The target is a DUF2314 domain-containing protein from Frankia: MARDQAVFAARSRLVDVRRRFLGRDLPPLGTLIVRHQVAVPDGAEWPWALVSSWQHATLLGGRSLNDGAHPSVAHIRMGRPLRIRSADVVDWAIIDARGEIVEGAWTRRLRAPADTTA

The starting binder is a nanobody: EVQLVESGGGLVQPGRSLTLSCAASGFNFPEGLMGWYRQAPGKQRELVAAILGDFSDYADSVKGRFTISRDNAKNSIYLQMNSLRPEDTALYYCAAPNVDRNFKMYWGQGTQVTVSS

Structure prediction before any mutation:
Amino acid sequence: MARDQAVFAARSRLVDVRRRFLGRDLPPLGTLIVRHQVAVPDGAEWPWALVSSWQHATLLGGRSLNDGAHPSVAHIRMGRPLRIRSADVVDWAIIDARGEIVEGAWTRRLRAPADTTA
Amino acid sequence: EVQLVESGGGLVQPGRSLTLSCAASGFNFPEGLMGWYRQAPGKQRELVAAILGDFSDYADSVKGRFTISRDNAKNSIYLQMNSLRPEDTALYYCAAPNVDRNFKMYWGQGTQVTVSS
């Protein structure tokens, strides 16, 4: 319910967010982070990543801001490079030069859903 | 809880150098996002340098003069400030985001750097 609405709000703005990222139309020294879904045996995790590139609409490059918790995604480690499919993005946030979130973060009080594959 | 403690500030003459240190505690983040910010009198706080894993970036005003680094064994970051100028005078803060749930920035108390003849 609230989770689906938050993800929808975030995802419905992705085309505009990408345009602004590529056009350097974020606040000066602003950073874009994304939250993305990764599958685990009985559900999903929603780690965040710092976005460094988005040359293709469907593929983001970044560095992880979290460690993966489940052993099957233990390769996700803070500071390590990763690639993220835009289809897996569930949220985003823009942080300005003062260190404040000024846009996005629709899901920041939410957790990834429990097992959705059954 | 996350705690950030800065040190190394002081009064120095233009052209000299200082090294700031920030020790972090309260979670295991040897490769996590951390940064240095500064606030000069009458100005808004601004990002100076950030580090995430082995990636670092700088504000244009300090590129070539300042270097951010990380010591994962000590859970600390440093800011090497060379060729200091009067406009670098500011209260310098160490900061780290909590990207777990609420994505709040954690801030240290700040360390004063004063560059004056």

The site centres on the target's strands, where hydrophobic Ile33, Trp48, Leu50 and Ile95 lie along with Arg63. Target loops contribute Leu65, Asn66, Met78 and the stretch from Ala97 to Ile101, and a helix adds Arg108. Residues are numbered sequentially along each chain, not by an antibody scheme.

All the structures and binding changes here are computed, not measured. Each mutant is compared with the parent sequence, meaning the best design so far.

How does p.Glu31Leu with p.Leu52Tyr rate for affinity: positive, negative or null? The binder's Glu31, in CDR1, rests on target Met78, while Leu52, in CDR2, nestles among target Leu50, Arg63, Leu65 and Gly79. Strongly negative, by prediction. The mutant has no reliable docked position, so there are no contacts to explain the loss, and neither edit can be singled out.

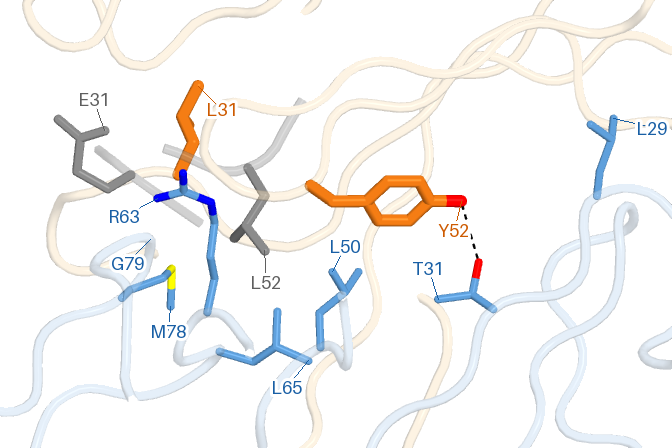
Edits p.Leu52Tyr and p.Glu31Leu near target Leu50, Arg63, Leu65 and Met78, with old side chains in gray, new ones in orange and target residues in blue. The close-ups each come from a single predicted structure, whose polar contacts are dashed; some don't hold up in repeat predictions, and the text doesn't count them.

How would p.Phe55Glu and p.Phe103Pro together change the interaction? Phe55 in CDR2 lies against target Arg63, and Phe103 in CDR3 touches target Ile33, Ile95 and Ile101. They are predicted to strengthen it, and both enter the parent sequence.

Glu55 forms a salt bridge with Arg63, and Pro103 meets target Trp48 and Ala105. Elsewhere in the binder, Asp100 gains a backbone hydrogen bond to target Trp48, Arg101 reaches target Leu110, and Trp107 replaces Met105 against target Gly99. Proline may favor a better-fitting loop shape, and glutamate complements arginine, but the credit cannot be divided.

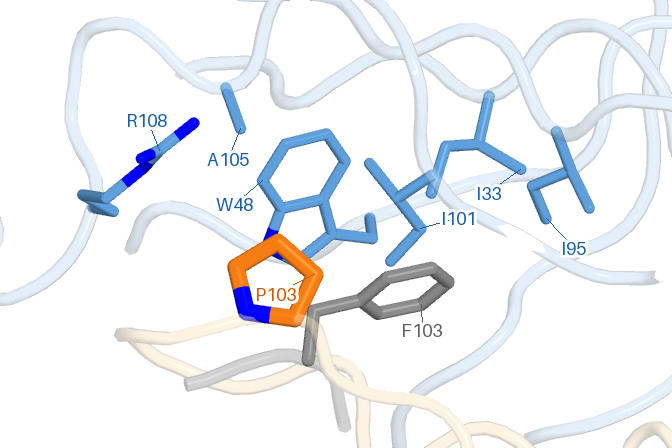
Edit p.Phe103Pro among target Ile33, Trp48, Ile95, Ile101 and Ala105.

Does p.Arg101Asp improve binding, or is it a liability? Arg101 in CDR3 touches target Leu110 and Arg111, which puts like charges close together. It improves predicted binding and is carried forward. Asp101 makes a salt bridge with target Arg111 and lies against target Arg109, with a hydrogen bond between their backbones. Turning repulsion into attraction is the likely reason.

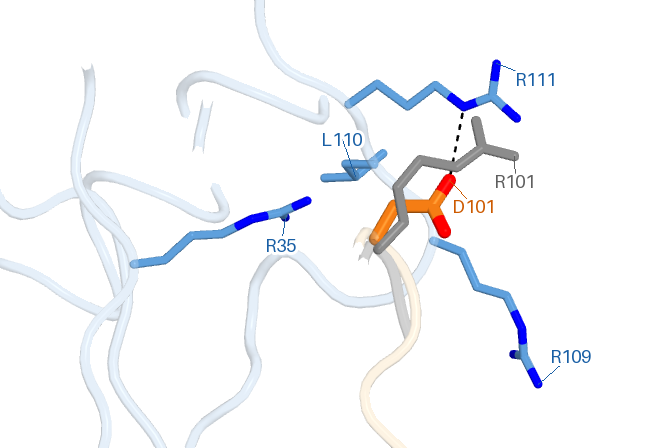
Edit p.Arg101Asp with target Arg35, Arg109, Leu110 and Arg111.

Is p.Leu33Tyr positive, negative or null for affinity? The binder's Leu33, in CDR1, sits against target Leu65. Negative, most likely, and by a large computed margin. Tyr33 touches target Leu50 instead, and binder Asn102 picks up target Arg108. In this parent sequence, the new contacts may not make up for leaving Leu65 less well covered.

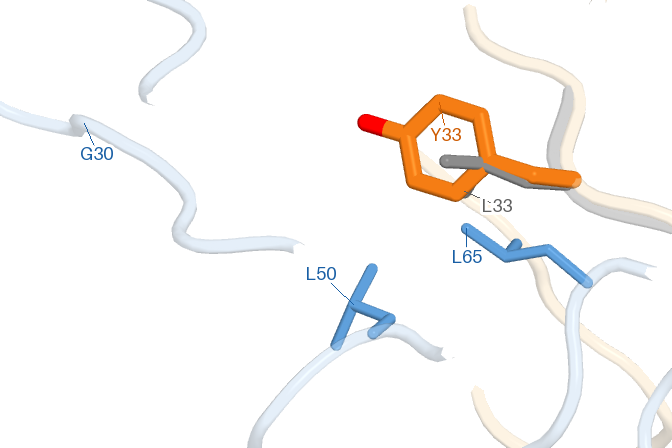
Edit p.Leu33Tyr beside target Gly30, Leu50 and Leu65.

What would p.Met105Val do to the interaction? Met105 in CDR3 is modelled against target Gly99 in the current parent sequence. The edit is expected to weaken it considerably. Val105 contacts target Ile101 instead, and binder Asp101 no longer leans on target Arg109. A short, branched valine may be unable to follow the target loop as a flexible methionine can.

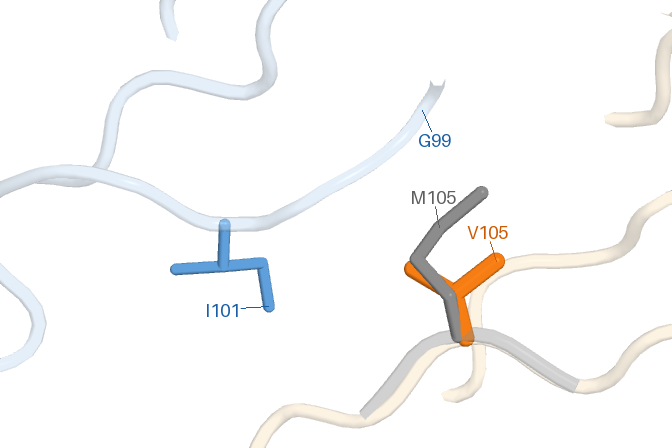
Edit p.Met105Val next to target Gly99 and Ile101.

Is p.Glu31Leu alone an improvement or a liability? Here the binder's Glu31 only grazes target Met78 and Gly79. It is a serious liability in the prediction. No trustworthy pose emerges, and such light contacts do not explain so large a loss. One possibility is that a hydrophobic side chain at this edge position disturbs CDR1.

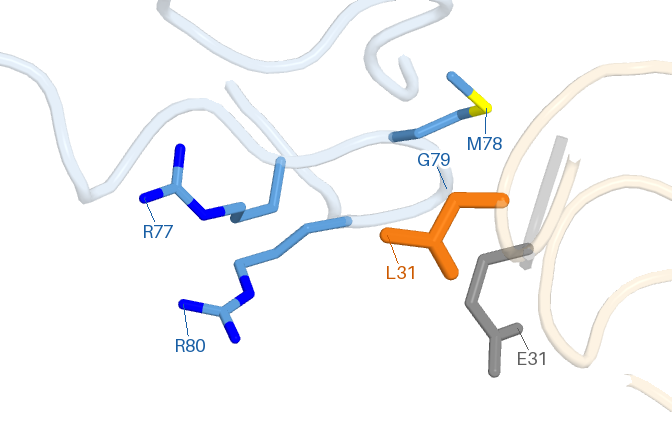
Edit p.Glu31Leu, laid onto the earlier design's pose, near target Arg77, Met78, Gly79 and Arg80.

How does p.Pro97Leu rate for affinity? Pro97 in CDR3 has no lasting contact with the target. Positive, according to the prediction, so Leu97 joins the parent sequence. It reaches target Ile95, and binder Pro103 adds target Ile33.

In exchange, binder Asp100 and Asp101 lose their backbone hydrogen bonds to target Trp48 and Arg109, and Asp101 stops resting on target Arg111. Fuller coverage of the hydrophobic strands seems to outweigh those losses.

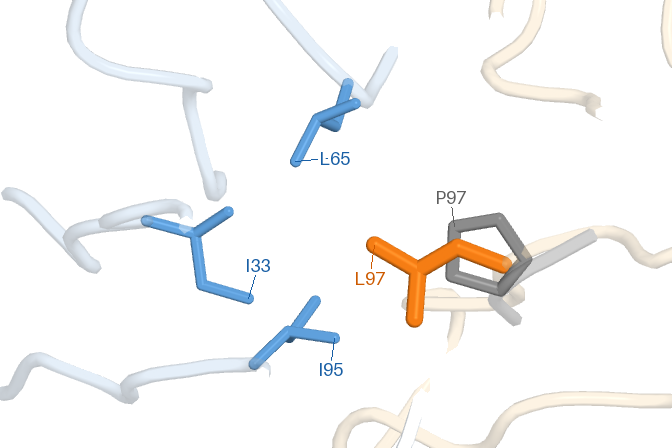
Edit p.Pro97Leu with target Ile33, Leu65 and Ile95.

How would p.Leu33Tyr with p.Glu55Trp change the interaction? Binder Leu33 now touches target Leu50 and Leu65, and binder Glu55 pairs with target Arg63. They likely wouldn't change it: predicted binding is about level, and the parent sequence stays.

Tyr33 keeps both leucine contacts, while Trp55 trades the salt bridge for a seat against Leu50 and Arg63. Binder Leu97 gains target Leu65, and binder Val99 loses its backbone hydrogen bond to target Asn66. Added packing may balance the lost polar bonds.

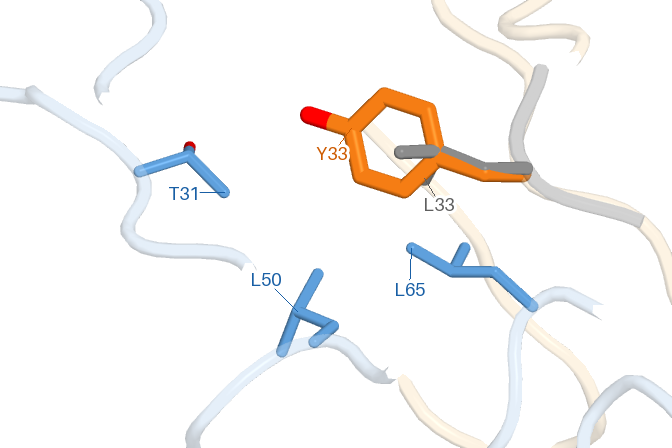
Edit p.Leu33Tyr near target Thr31, Leu50 and Leu65.

Do p.Pro30Leu and p.Leu52Glu improve binding, or are they a liability? Pro30 in CDR1 just brushes target Met78, and binder Leu52 lies among target Leu50, Arg63, Leu65 and Gly79. The pair is a large predicted liability.

Leu30 remains peripheral. Glu52 gains a salt bridge to Arg63 and a hydrogen bond to the Gly79 backbone, but lets go of Leu65. Binder Leu33 also loses target Leu50, and binder Val99 its bond to target Asn66. Burying a charge in a partly hydrophobic spot may cost more than the new bonds repay, although removing the proline could also matter.

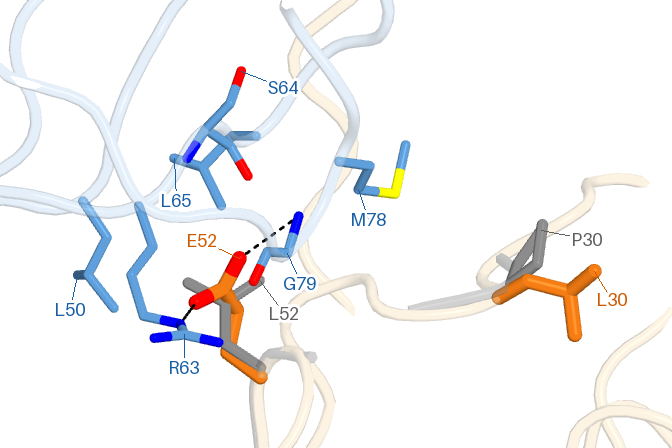
Edits p.Leu52Glu and p.Pro30Leu with target Leu50, Arg63, Leu65, Met78 and Gly79.

Is p.Asn102Glu positive, negative or null for affinity? Asn102 in CDR3 lies alongside target Arg108. Null, most likely, as computed, and the edit is not kept. Glu102 holds that contact and adds a salt bridge with the arginine. Such pairs often earn little when water competes for both charges, which may be the case here.

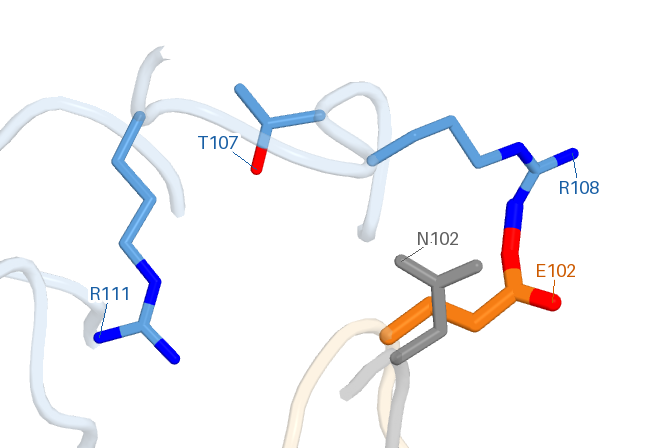
Edit p.Asn102Glu beside target Thr107, Arg108 and Arg111.

How would p.Glu31Lys affect the interaction? The binder's Glu31 rests on target Met78, and the edit reverses its charge. Little change is predicted, so the parent sequence stands. Lys31 still touches Met78, while binder Met105 gains target Ile95 and binder Leu33 loses target Leu50. The sign of the charge seems unimportant at this position.

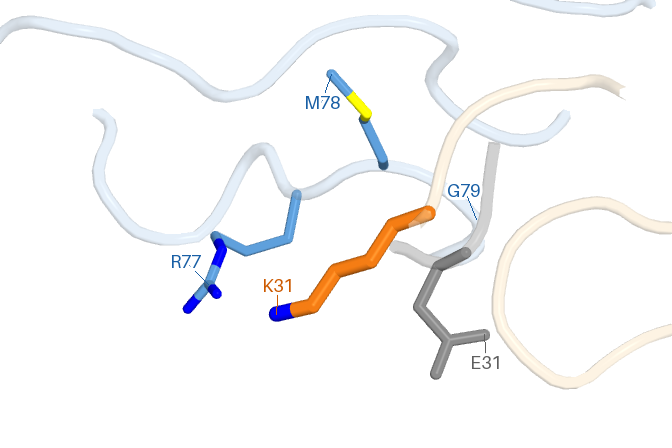
Edit p.Glu31Lys near target Arg77, Met78 and Gly79.

Does p.Leu52Phe with p.Gly53Asp help binding or hurt it? In CDR2, Leu52 contacts target Leu50, Arg63, Leu65 and Gly79, and Gly53 skims Gly79. The pair hurts predicted binding badly. Phe52 leaves Arg63 and reaches target Met78, while Asp53 forms a salt bridge with Arg63.

The effects spread. Binder Asp57 meets target Leu29, and binder Val99 and Asp100 gain backbone hydrogen bonds to target Trp48. Binder Leu33, Val99 and Pro103 lose their links to target Leu50, Asn66 and Ile33, respectively. Extra bulk from either edit, or the loss of glycine's flexibility, may shift how the nanobody sits.

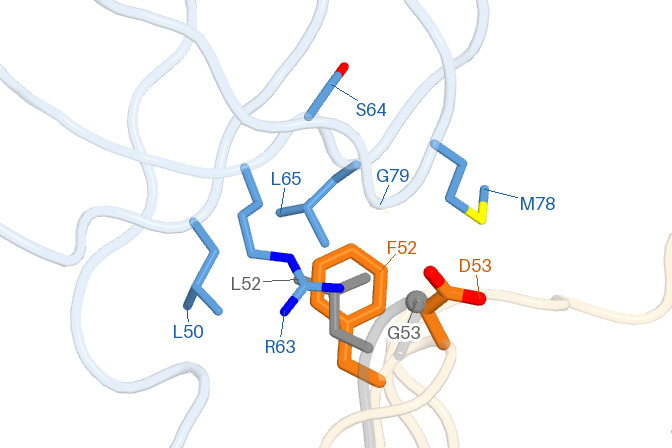
Edits p.Leu52Phe and p.Gly53Asp among target Leu50, Arg63, Leu65, Met78 and Gly79.

How does p.Leu33Tyr alone rate in the current parent sequence? Binder Leu33 touches target Leu50 and Leu65. Null is the prediction, and leucine stays. Tyr33 keeps only Leu50, and binder Val99 loses its bond to target Asn66, but binder Leu97 gains Leu65 and binder Met105 gains target Ile95.

The same edit gives a large predicted loss when binder position 97 is proline. Leu97 plausibly covers the part of Leu65 that tyrosine vacates, a reminder that an edit's effect depends on its neighbors.

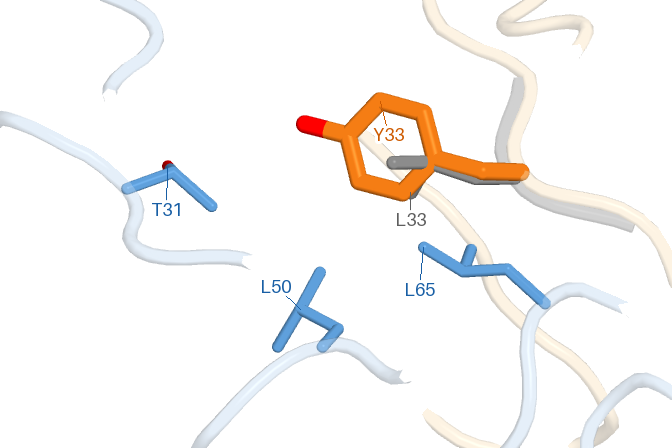
Edit p.Leu33Tyr with target Thr31, Leu50 and Leu65.

What would p.Glu31Asp do to the interaction? Binder Glu31 lies against target Met78. It is expected to leave binding about the same, and it is not adopted. The shorter Asp31 makes only glancing contact with target Met78 and Gly79. Since glutamate, lysine and aspartate fare alike and leucine does far worse, polarity may matter more here than the Met78 contact.

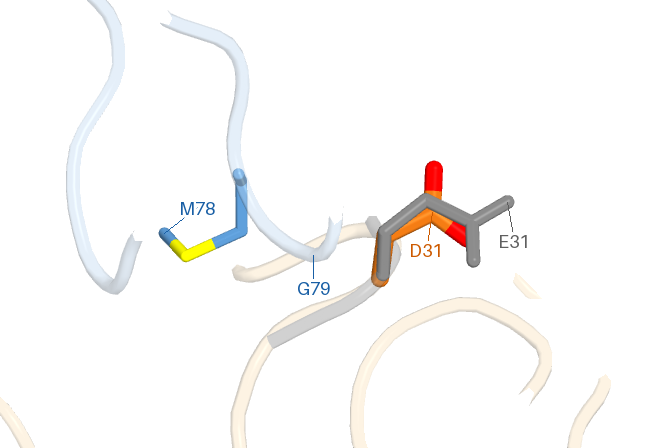
Edit p.Glu31Asp beside target Met78 and Gly79.

Does p.Val99Tyr improve binding, or is it a liability? Val99 in CDR3 sits against target Trp48 and Leu65 and makes a backbone hydrogen bond to target Asn66. It is a major liability, as modelled. Tyr99 keeps all of these and adds target Ile33. Binder Asp101 regains its backbone bond to target Arg109, while binder Leu33 loses target Leu50. The contacts do not explain the drop, though the large ring may crowd the interface.

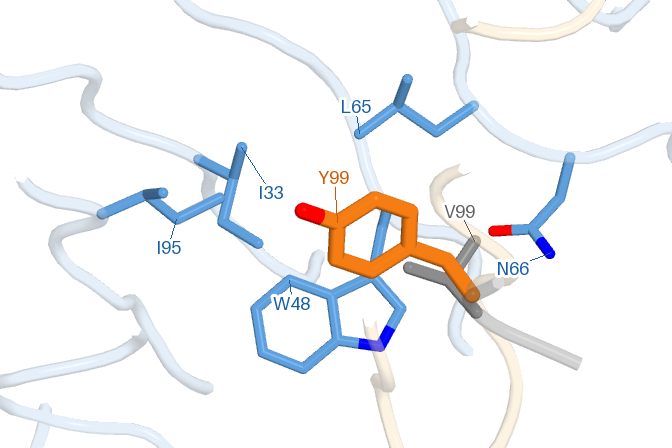
Edit p.Val99Tyr among target Ile33, Trp48, Leu65, Asn66 and Ile95.

Is p.Glu55Trp by itself positive, negative or null for affinity? Binder Glu55 lies against target Arg63 and forms a salt bridge with it. Null, by prediction, so glutamate remains. Trp55 touches target Leu50 and Arg63, while binder Leu33 loses Leu50 and binder Val99 its bond to target Asn66. The salt bridge appears replaceable by a broad aromatic contact.

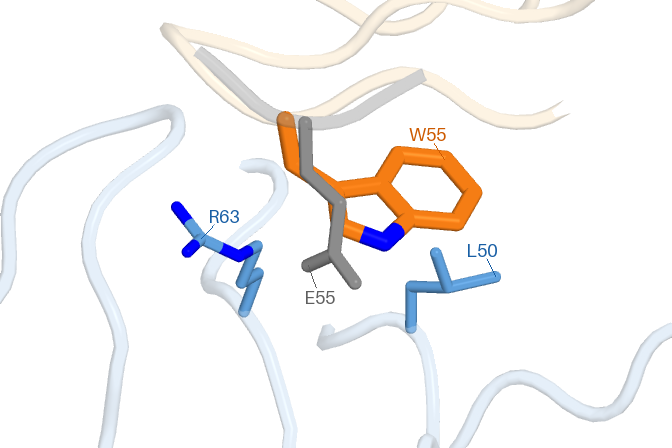
Edit p.Glu55Trp next to target Leu50 and Arg63.

The best design carries p.Phe55Glu, p.Pro97Leu, p.Arg101Asp and p.Phe103Pro. It is predicted to bind far better than the starting nanobody, and its interface is modelled with confidence.

Its sequence is: EVQLVESGGGLVQPGRSLTLSCAASGFNFPEGLMGWYRQAPGKQRELVAAILGDESDYADSVKGRFTISRDNAKNSIYLQMNSLRPEDTALYYCAALNVDDNPKMYWGQGTQVTVSS

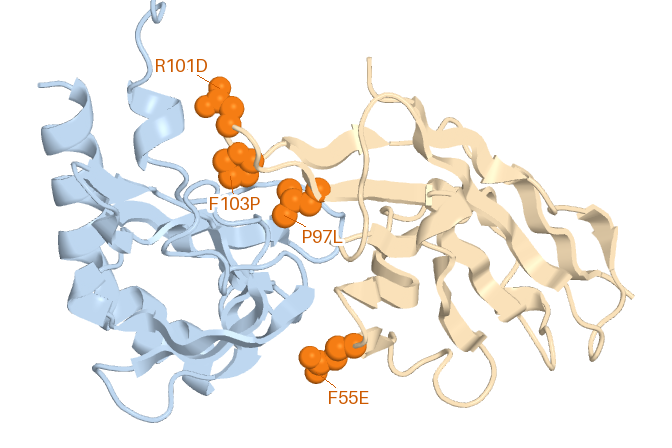
The whole final complex, with the target in pale blue, the binder in pale orange and the side chains that differ from the start as orange spheres.

The predictions favor a binder that covers this target's hydrophobic patch with modestly sized nonpolar side chains. Binder Leu33 and Leu52 cover target Leu50 and Leu65. In CDR3, Leu97 meets target Ile95, Val99 meets target Trp48 and Leu65, Pro103 meets target Ile33 and Trp48, and the long Met105 lies on target Gly99.

The binder's framework, untested by edits, holds the target loop from Ala97 to Glu100. Tyr37, Gln44 and Trp107 lie against it, Leu47 bonds to its backbone, and Arg45 pairs with target Glu100.

Around the patch, the predictions favor an acid over arginine at binder position 101, near target Arg111. Binder Asp54 and Glu55 pair with target Arg63, although tryptophan serves about as well at 55. Binder position 31 accepts either charge, and 102 takes asparagine or glutamate.

They disfavor leucine at binder position 31, tyrosine at 99, valine at 105, and tyrosine at 33 unless Leu97 is present. Every mutant that replaces Leu52 also does far worse, though each carries a second edit. Above all, the predictions favor keeping the hydrophobic fit snug, since an extra salt bridge does not reliably improve on it.